# Tuning a minibinder against a DjlA-type domain

A histidine sits among leucines on the target's surface, with a binder tyrosine resting against it. The target is a co-chaperone DjlA N-terminal domain-containing protein from Pararhodobacter, and the binder has 71 residues and three helices.

Target sequence: MIDALKSLFRPQATARAEVPQDVAVAALLIEAARADGVYDAAEKQAVKRLLRDMFDLGDAQVDALHDQAAEAQQGAADMVRFTRVVKMALEEHERIAIIEALWRVVLVDHIRDPHENALMRHLAPLIAVSDYDSAEARRRVLAESGESDS

Starting binder: QNSRSAALALLGVLFVYLAKRYARSPERRARFLSAFSRLVRAYRRSGGGSPEGFRRFVDEMIREFRELRRD

Modelled complex:
Amino acid sequence: MIDALKSLFRPQATARAEVPQDVAVAALLIEAARADGVYDAAEKQAVKRLLRDMFDLGDAQVDALHDQAAEAQQGAADMVRFTRVVKMALEEHERIAIIEALWRVVLVDHIRDPHENALMRHLAPLIAVSDYDSAEARRRVLAESGESDS
Amino acid sequence: QNSRSAALALLGVLFVYLAKRYARSPERRARFLSAFSRLVRAYRRSGGGSPEGFRRFVDEMIREFRELRRD
């Protein structure tokens, strides 16, 4: 017992290099673009344009960032590490506002896709928003005066 | 690395998922993502960060999402 506790307090190599924020964002974008199993040249160009505009990069810098992120993007464990980097840049209320904005887009014209709840349950954890907070955001969007059933 | 850039980045991730899920064609998907990229650039250049600016950004993306799904 005491010896096990001593090992818990030894300095560990837990200070591994943080993934830079631009690499984490790029990896998340590539993962999203690969979600249906296809990542073609048109989608690669779209991701590169997003990265250029988000980070004000030149062409060589965009290519290097994309290639670095594509190599770093691997498995679910890497996704958690990438989302943590982006999550630390935002407060909880800011992350909830993003999910609420997404609901405003998805619920346009009150069209209800049978799969929308499943999609949002997939997306909300990517930015550390609970199912409860996402459902509350959806309720707020539906309750706006232009969307009242009454 | 301010919170605004992180917010736009996360919206980007989510909108790529939307485009992949709902686009009727690769051309519609590319149009949607190009519109988002242009809106990000405009929002950043305008000194964005106001609630009004963010609302206009979301309203434009609502319009683009309609186009994404149009027959």
């Amino acid at each position: 017992m005491i010896d096990a506790l001593k090992s818990l307090f030894r300095p560990q190599a837990t200070a591994r290099a943080e993934v830079p924020q631009d690499v984490a964002v790029a990896a998340l974008l590539i993962e999203a673009a690969r979600a249906d199993g296809v990542y073609d040249a048109a989608e690669k160009q779209a991701v590169k344009r997003l990265l250029r505009d988000m980070f004000d990069l030149g062409d060589a810098q965009v290519d290097a960032l994309h290639d670095q992120a594509a190599e770093a993007q691997q498995g679910a464990a890497d996704m958690v590490r990438f989302t943590r980097v982006v999550k630390m840049a935002l407060e909880e209320h800011e992350r909830i506002a993003i999910i609420e904005a997404l609901w405003r887009v998805v619920l346009v014209d009150h069209i209800r896709d049978p799969h929308e709840n499943a999609l949002m349950r997939h997306l909300a954890p990517l930015i550390a928003v609970s199912d409860y907070d996402s459902a509350e955001a959806r309720r707020r969007v539906l309750a706006e005066s232009g969307e009242s059933d009454s | 690395q301010n919170s605004r850039s992180a917010a736009l980045a996360l919206l980007g991730v989510l909108f790529v998922y939307l485009a992949k899920r709902y686009a009727r064609s690769p051309e519609r998907r590319a149009r949607f993502l190009s519109a988002f990229s242009r809106l990000v650039r405009a929002y950043r250049r305008s000194g964005g960060g106001s609630p009004e600016g963010f609302r206009r950004f979301v309203d434009e993306m609502i319009r683009e999402f309609r186009e994404l799904r149009r027959d």

All structures and binding outcomes here are computed, not measured. Each candidate is made from the best design so far, called the parent, and compared with it.

## A6V, P26S and V58L

Binder A6 touches target L90, V58 meets target A101 and R104, and P26 has no lasting contact. This candidate is predicted to bind more avidly than the parent, and replaces it. V6 adds target Q21 and A89, L58 keeps only target A101, and S26 stays free. Fuller packing at position 6 may help, though no change is isolated.

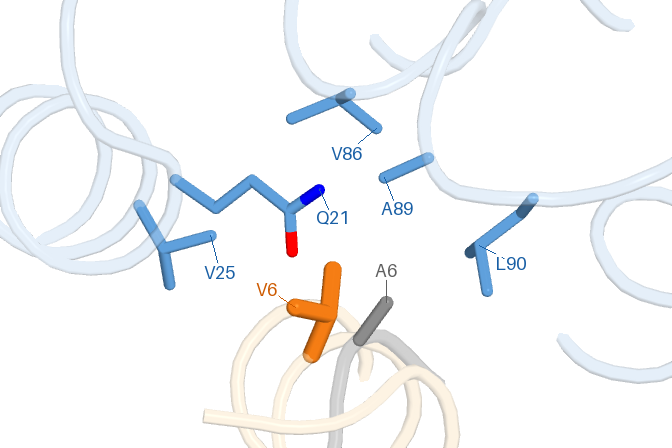
A6V, with the old side chain gray, the new one orange, and target Q21, A89 and L90 blue. The close-ups each come from a single predicted structure, whose polar contacts are dashed; a bond that most other predictions lack is treated as absent in the text.

## R66I

In helix 3, binder R66 forms a salt bridge with target D109. With the parent as baseline, R66I lowers predicted affinity and is dropped. Isoleucine rests on target V108, which apparently does not repay the lost charge pair.

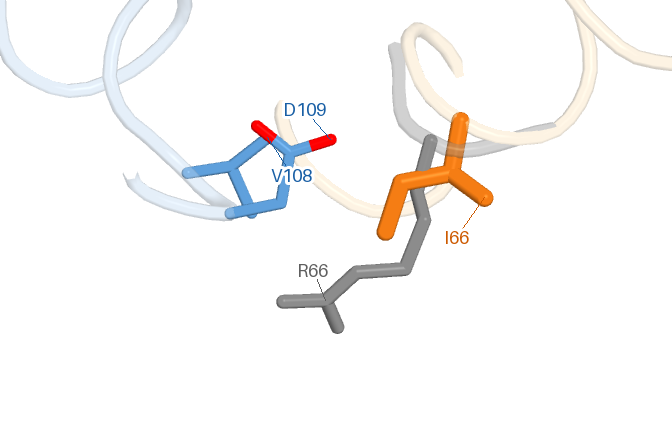
R66I beside target V108 and D109.

## L18Q

Binder L18, in helix 1, lies against target L102 and V106. The variant's modelled binding is stronger than the parent's, so L18Q carries forward. Glutamine hydrogen-bonds to target E116, and the binder shifts, bringing its L10 and L11 onto target L102. Either effect could explain the gain.

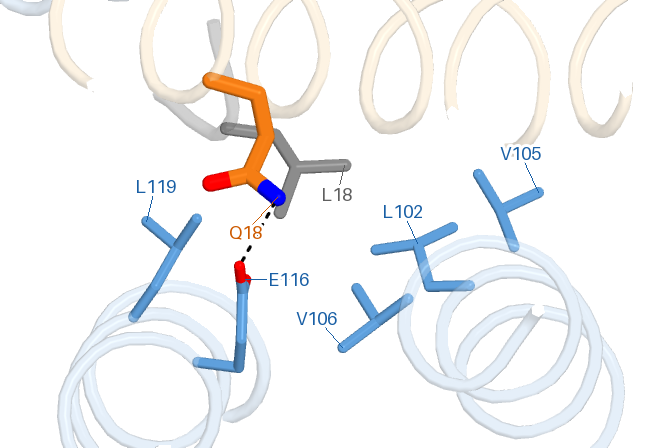
L18Q with target L102, V106 and E116.

## L8D and L11F

Binder L8 grazes target M54, while L11 contacts target L102. Together the changes decrease predicted affinity and are discarded. D8 still grazes target M54, and F11 spreads over target A101, L102 and V105. Binder Y17 loses a hydrogen bond to target H122, so the added packing may come at a cost elsewhere.

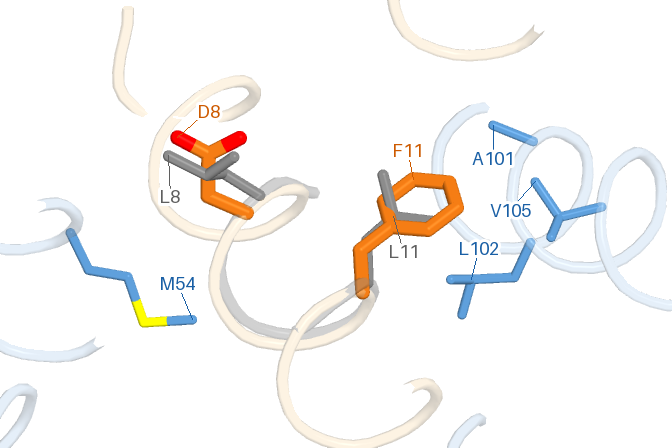
L8D and L11F with target M54, A101, L102 and V105.

## L11A and Y22L

Binder L11 meets target L102, and Y22 hydrogen-bonds to target D113 and E116. The pair greatly destabilizes the modelled complex, and the parent stands. A11 only brushes target I98, and L22 target E116. Leucine cannot replace tyrosine's hydrogen bonds, a plausible part of the loss.

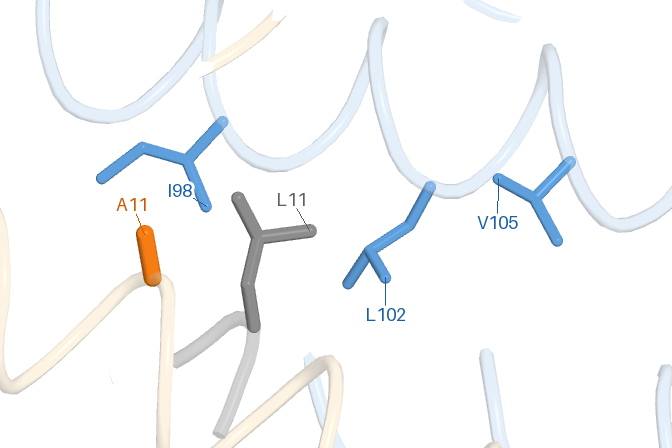
L11A near target I98, L102 and V105.

## Y17K

Binder Y17 nestles among target A32, A35, L119 and H122, hydrogen-bonding to the histidine. The variant is expected to lose much affinity and is set aside. Lysine also bonds to target H122 but trades target A35 for L123. The bond alone seems insufficient: this largely nonpolar pocket probably prefers a ring to a flexible, charged chain.

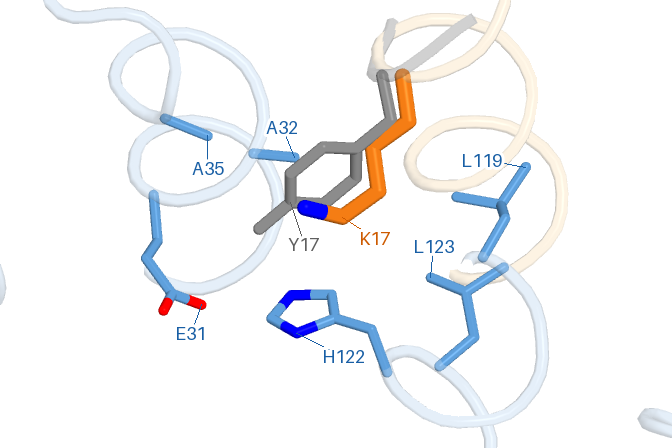
Y17K among target A32, A35, L119, H122 and L123.

## G12V

Binder G12, in helix 1, scarcely reaches target L29 and M54. With G12V, the binder is predicted to bind far less avidly than the parent, so glycine stays. Valine presses on target L50 and M54, the binder shifts, and contacts with target V25 and I98 are lost. The branched side chain likely wedges the helix out of place.

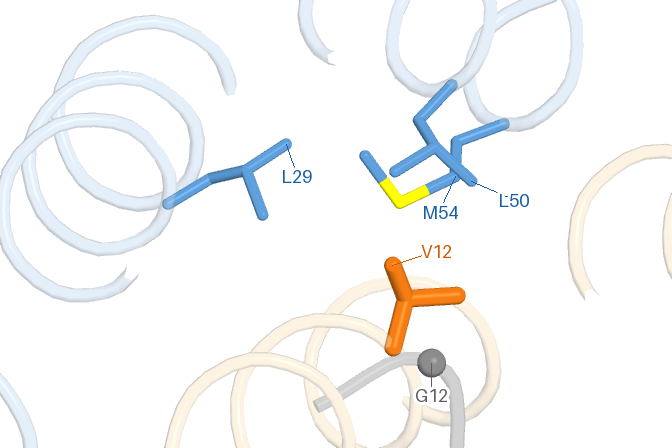
G12V facing target L29, L50 and M54.

## V6L, Y22I and R69Y

Binder V6 contacts target V86, L90 and I98. Y22 hydrogen-bonds to target D113 and E116, and R69 to the backbone of target V106. Relative to the parent, the changes sharply lower predicted affinity and are dropped. The binder moves, L6 meets target Q21 and V85, I22 disengages, and Y69 touches target D109. Lost anchoring at both ends of helix 1 may be responsible.

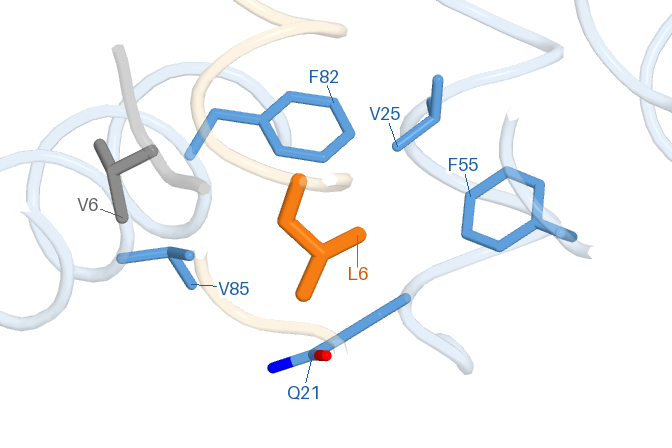
V6L near target Q21 and V85, with the old binder overlaid on the new pose.

## V6A, V16T and S26P

Binder V6 occupies that same nonpolar patch, V16 touches target A32 and A33, and S26 hydrogen-bonds to target D40. Computed binding is much weaker than that of the parent, which remains. In a shifted pose, A6 loses contact, T16 retains only target A32, and proline has no hydroxyl to offer target D40. Each loss could contribute.

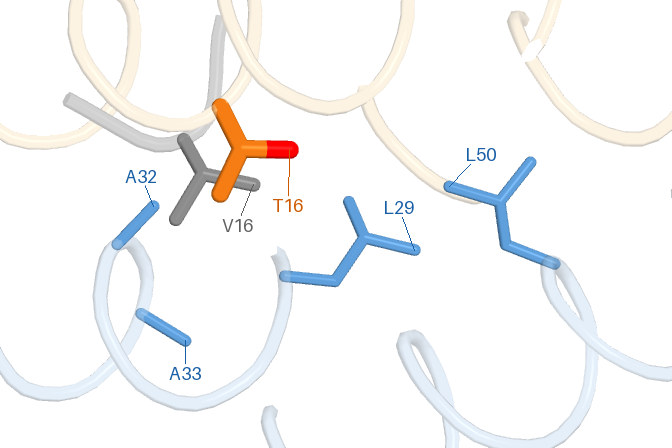
V16T beside target A32 and A33.

## S34D and R44K

In helix 2, binder S34 hydrogen-bonds to target R49, while R44 pairs with target D56 and bonds to the backbone of target D53. The changes increase predicted affinity, and both are kept. D34 forms a salt bridge with target R49, and K44 preserves both polar links while adding one to the backbone of target M54. Better charge matching is a plausible cause, but the two effects cannot be separated.

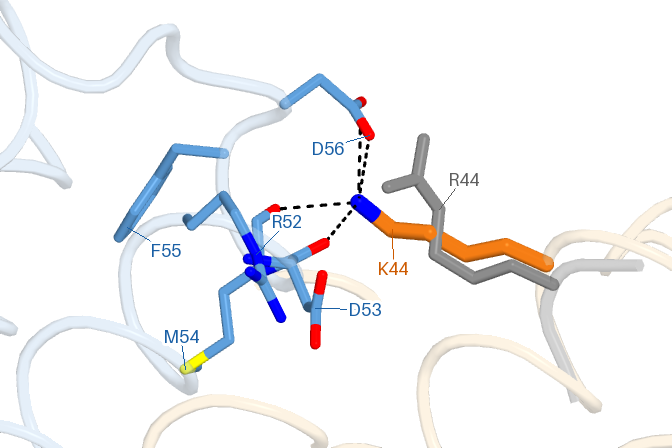
R44K with target D53, M54 and D56.

## L10I, Y17V, R41H and R66M

Binder L10 touches target L102 and I127, Y17 fills the histidine pocket, and R41 and R66 pair with target D53 and D109, respectively. This set severely destabilizes the predicted complex and is discarded. The binder shifts, I10 moves to target V86, V17 only skims target L126, and both salt bridges vanish. Losing Y17 and R66 probably matters, since replacing either alone is also unfavorable.

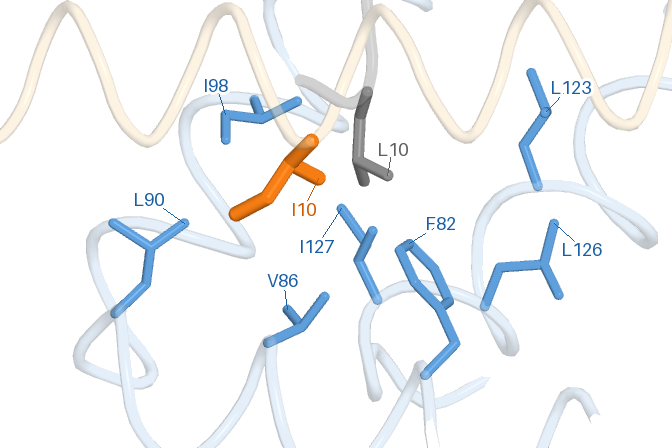
L10I with target V86, L126 and I127.

## Q1S

Binder Q1, at the chain's start, lightly touches target L8. The variant is expected to keep roughly the parent's affinity and is not adopted. Serine makes the same faint contact, suggesting that this position contributes little.

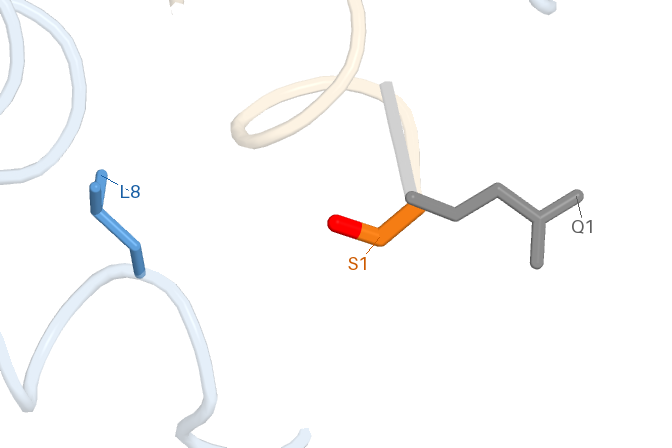
Q1S beside target L8.

## L11A, V13I, F15M and Q18L

In helix 1, binder L11 meets target L102, V13 contacts target L28 and L29, F15 has no stable partner, and Q18 bonds to target E116. The candidate is predicted to bind more avidly than the parent, and succeeds it. I13 adds target L123, A11 and L18 merely brush target L102 and L119, and M15 remains free.

Isoleucine's longer reach may help, though it is not tested alone. Evidently the Q18 bond is dispensable here and A11 is tolerable, which casts suspicion on Y22L in the earlier pair.

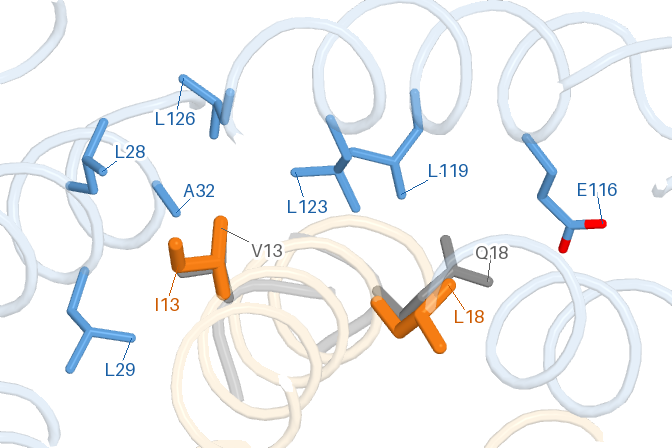
V13I and Q18L with target L28, L29, E116, L119 and L123.

## S37M

Binder S37, in helix 2, sits against target L50 and hydrogen-bonds to its backbone. S37M lowers predicted affinity far below the parent's and is dropped. Methionine contacts target R49 and L50 without that bond, and binder Y17 loses its own bond to target H122. A small polar residue seems to suit this close approach better.

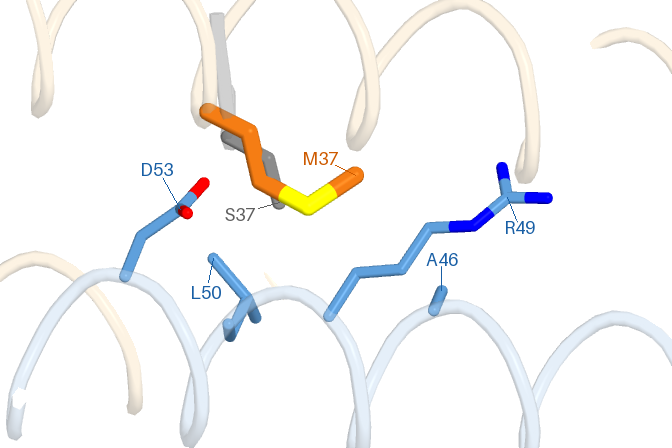
S37M against target R49 and L50.

## V6A, L10V and S26P

Binder V6 contacts target V86, L90 and I98; L10 meets target L102, L126 and I127; and S26 engages target D40 and E43. Modelled binding is far weaker than the parent's, so none is kept. The binder resettles, with A6 on target A89, V10 partly in the patch V6 held, and P26 without the bond to target D40. Shorter side chains may be unable to cover both patches.

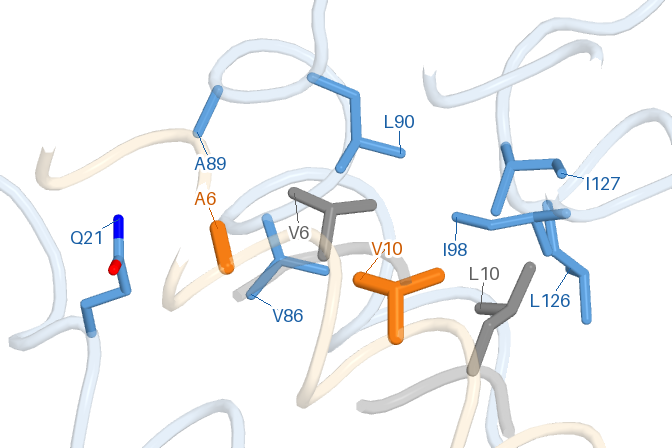
L10V and V6A with target V86, A89, L90, I98 and I127.

## A9G, K20Q and R41K

Binder A9 touches target V25, and R41 pairs with target D53. K20 forms salt bridges with target D36 and E43 and bonds to the target backbone at A33 and V38. The changes greatly decrease predicted affinity and are discarded. G9 barely reaches the target, Q20 keeps only the bond to target A33, and K41 touches target D53 without a salt bridge. Lost charge pairing is the likely cost.

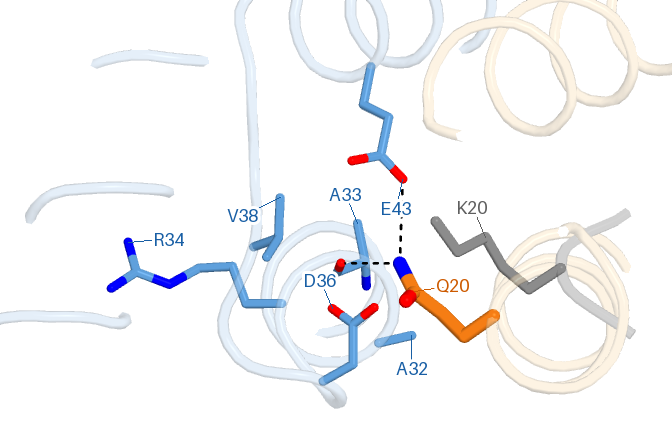
K20Q with target A33, D36, V38 and E43.

## What this target wants

The best design carries A6V, L11A, V13I, F15M, P26S, S34D, R44K and V58L. It is predicted to bind far better than the start, with a confidently modelled interface.

Final binder: QNSRSVALALAGILMVYLAKRYARSSERRARFLDAFSRLVRAYKRSGGGSPEGFRRFLDEMIREFRELRRD

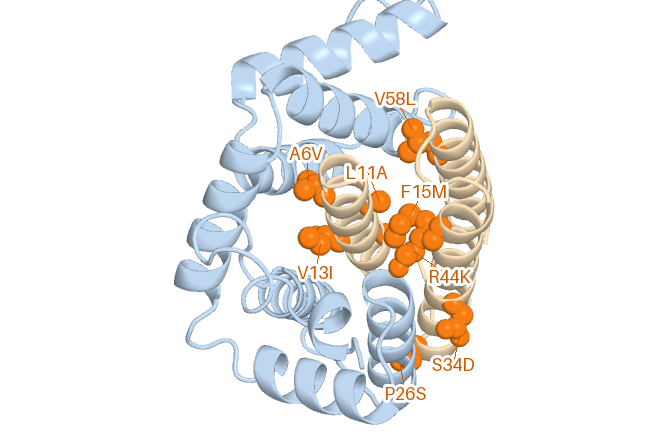
The final complex, with the target pale blue, the binder pale orange, and side chains that differ from the start as orange spheres.

The predictions favor a nonpolar face on binder helix 1, built from V6, L10, I13, L14 and V16, with glycine at 12 and the Y17 ring against target H122. Around this core they favor complementary polar groups: binder K20, R21, R41, K44 and R66 opposite target acids, D34 opposite target R49, and hydrogen-bonding hydroxyls at 22, 26 and 37.

Single changes give the clearest predicted warnings: avoid bulk at binder positions 12 and 37, lysine in place of Y17, and loss of the charge at 66. The other preferences rest on grouped changes or modelled contacts alone, and are less certain.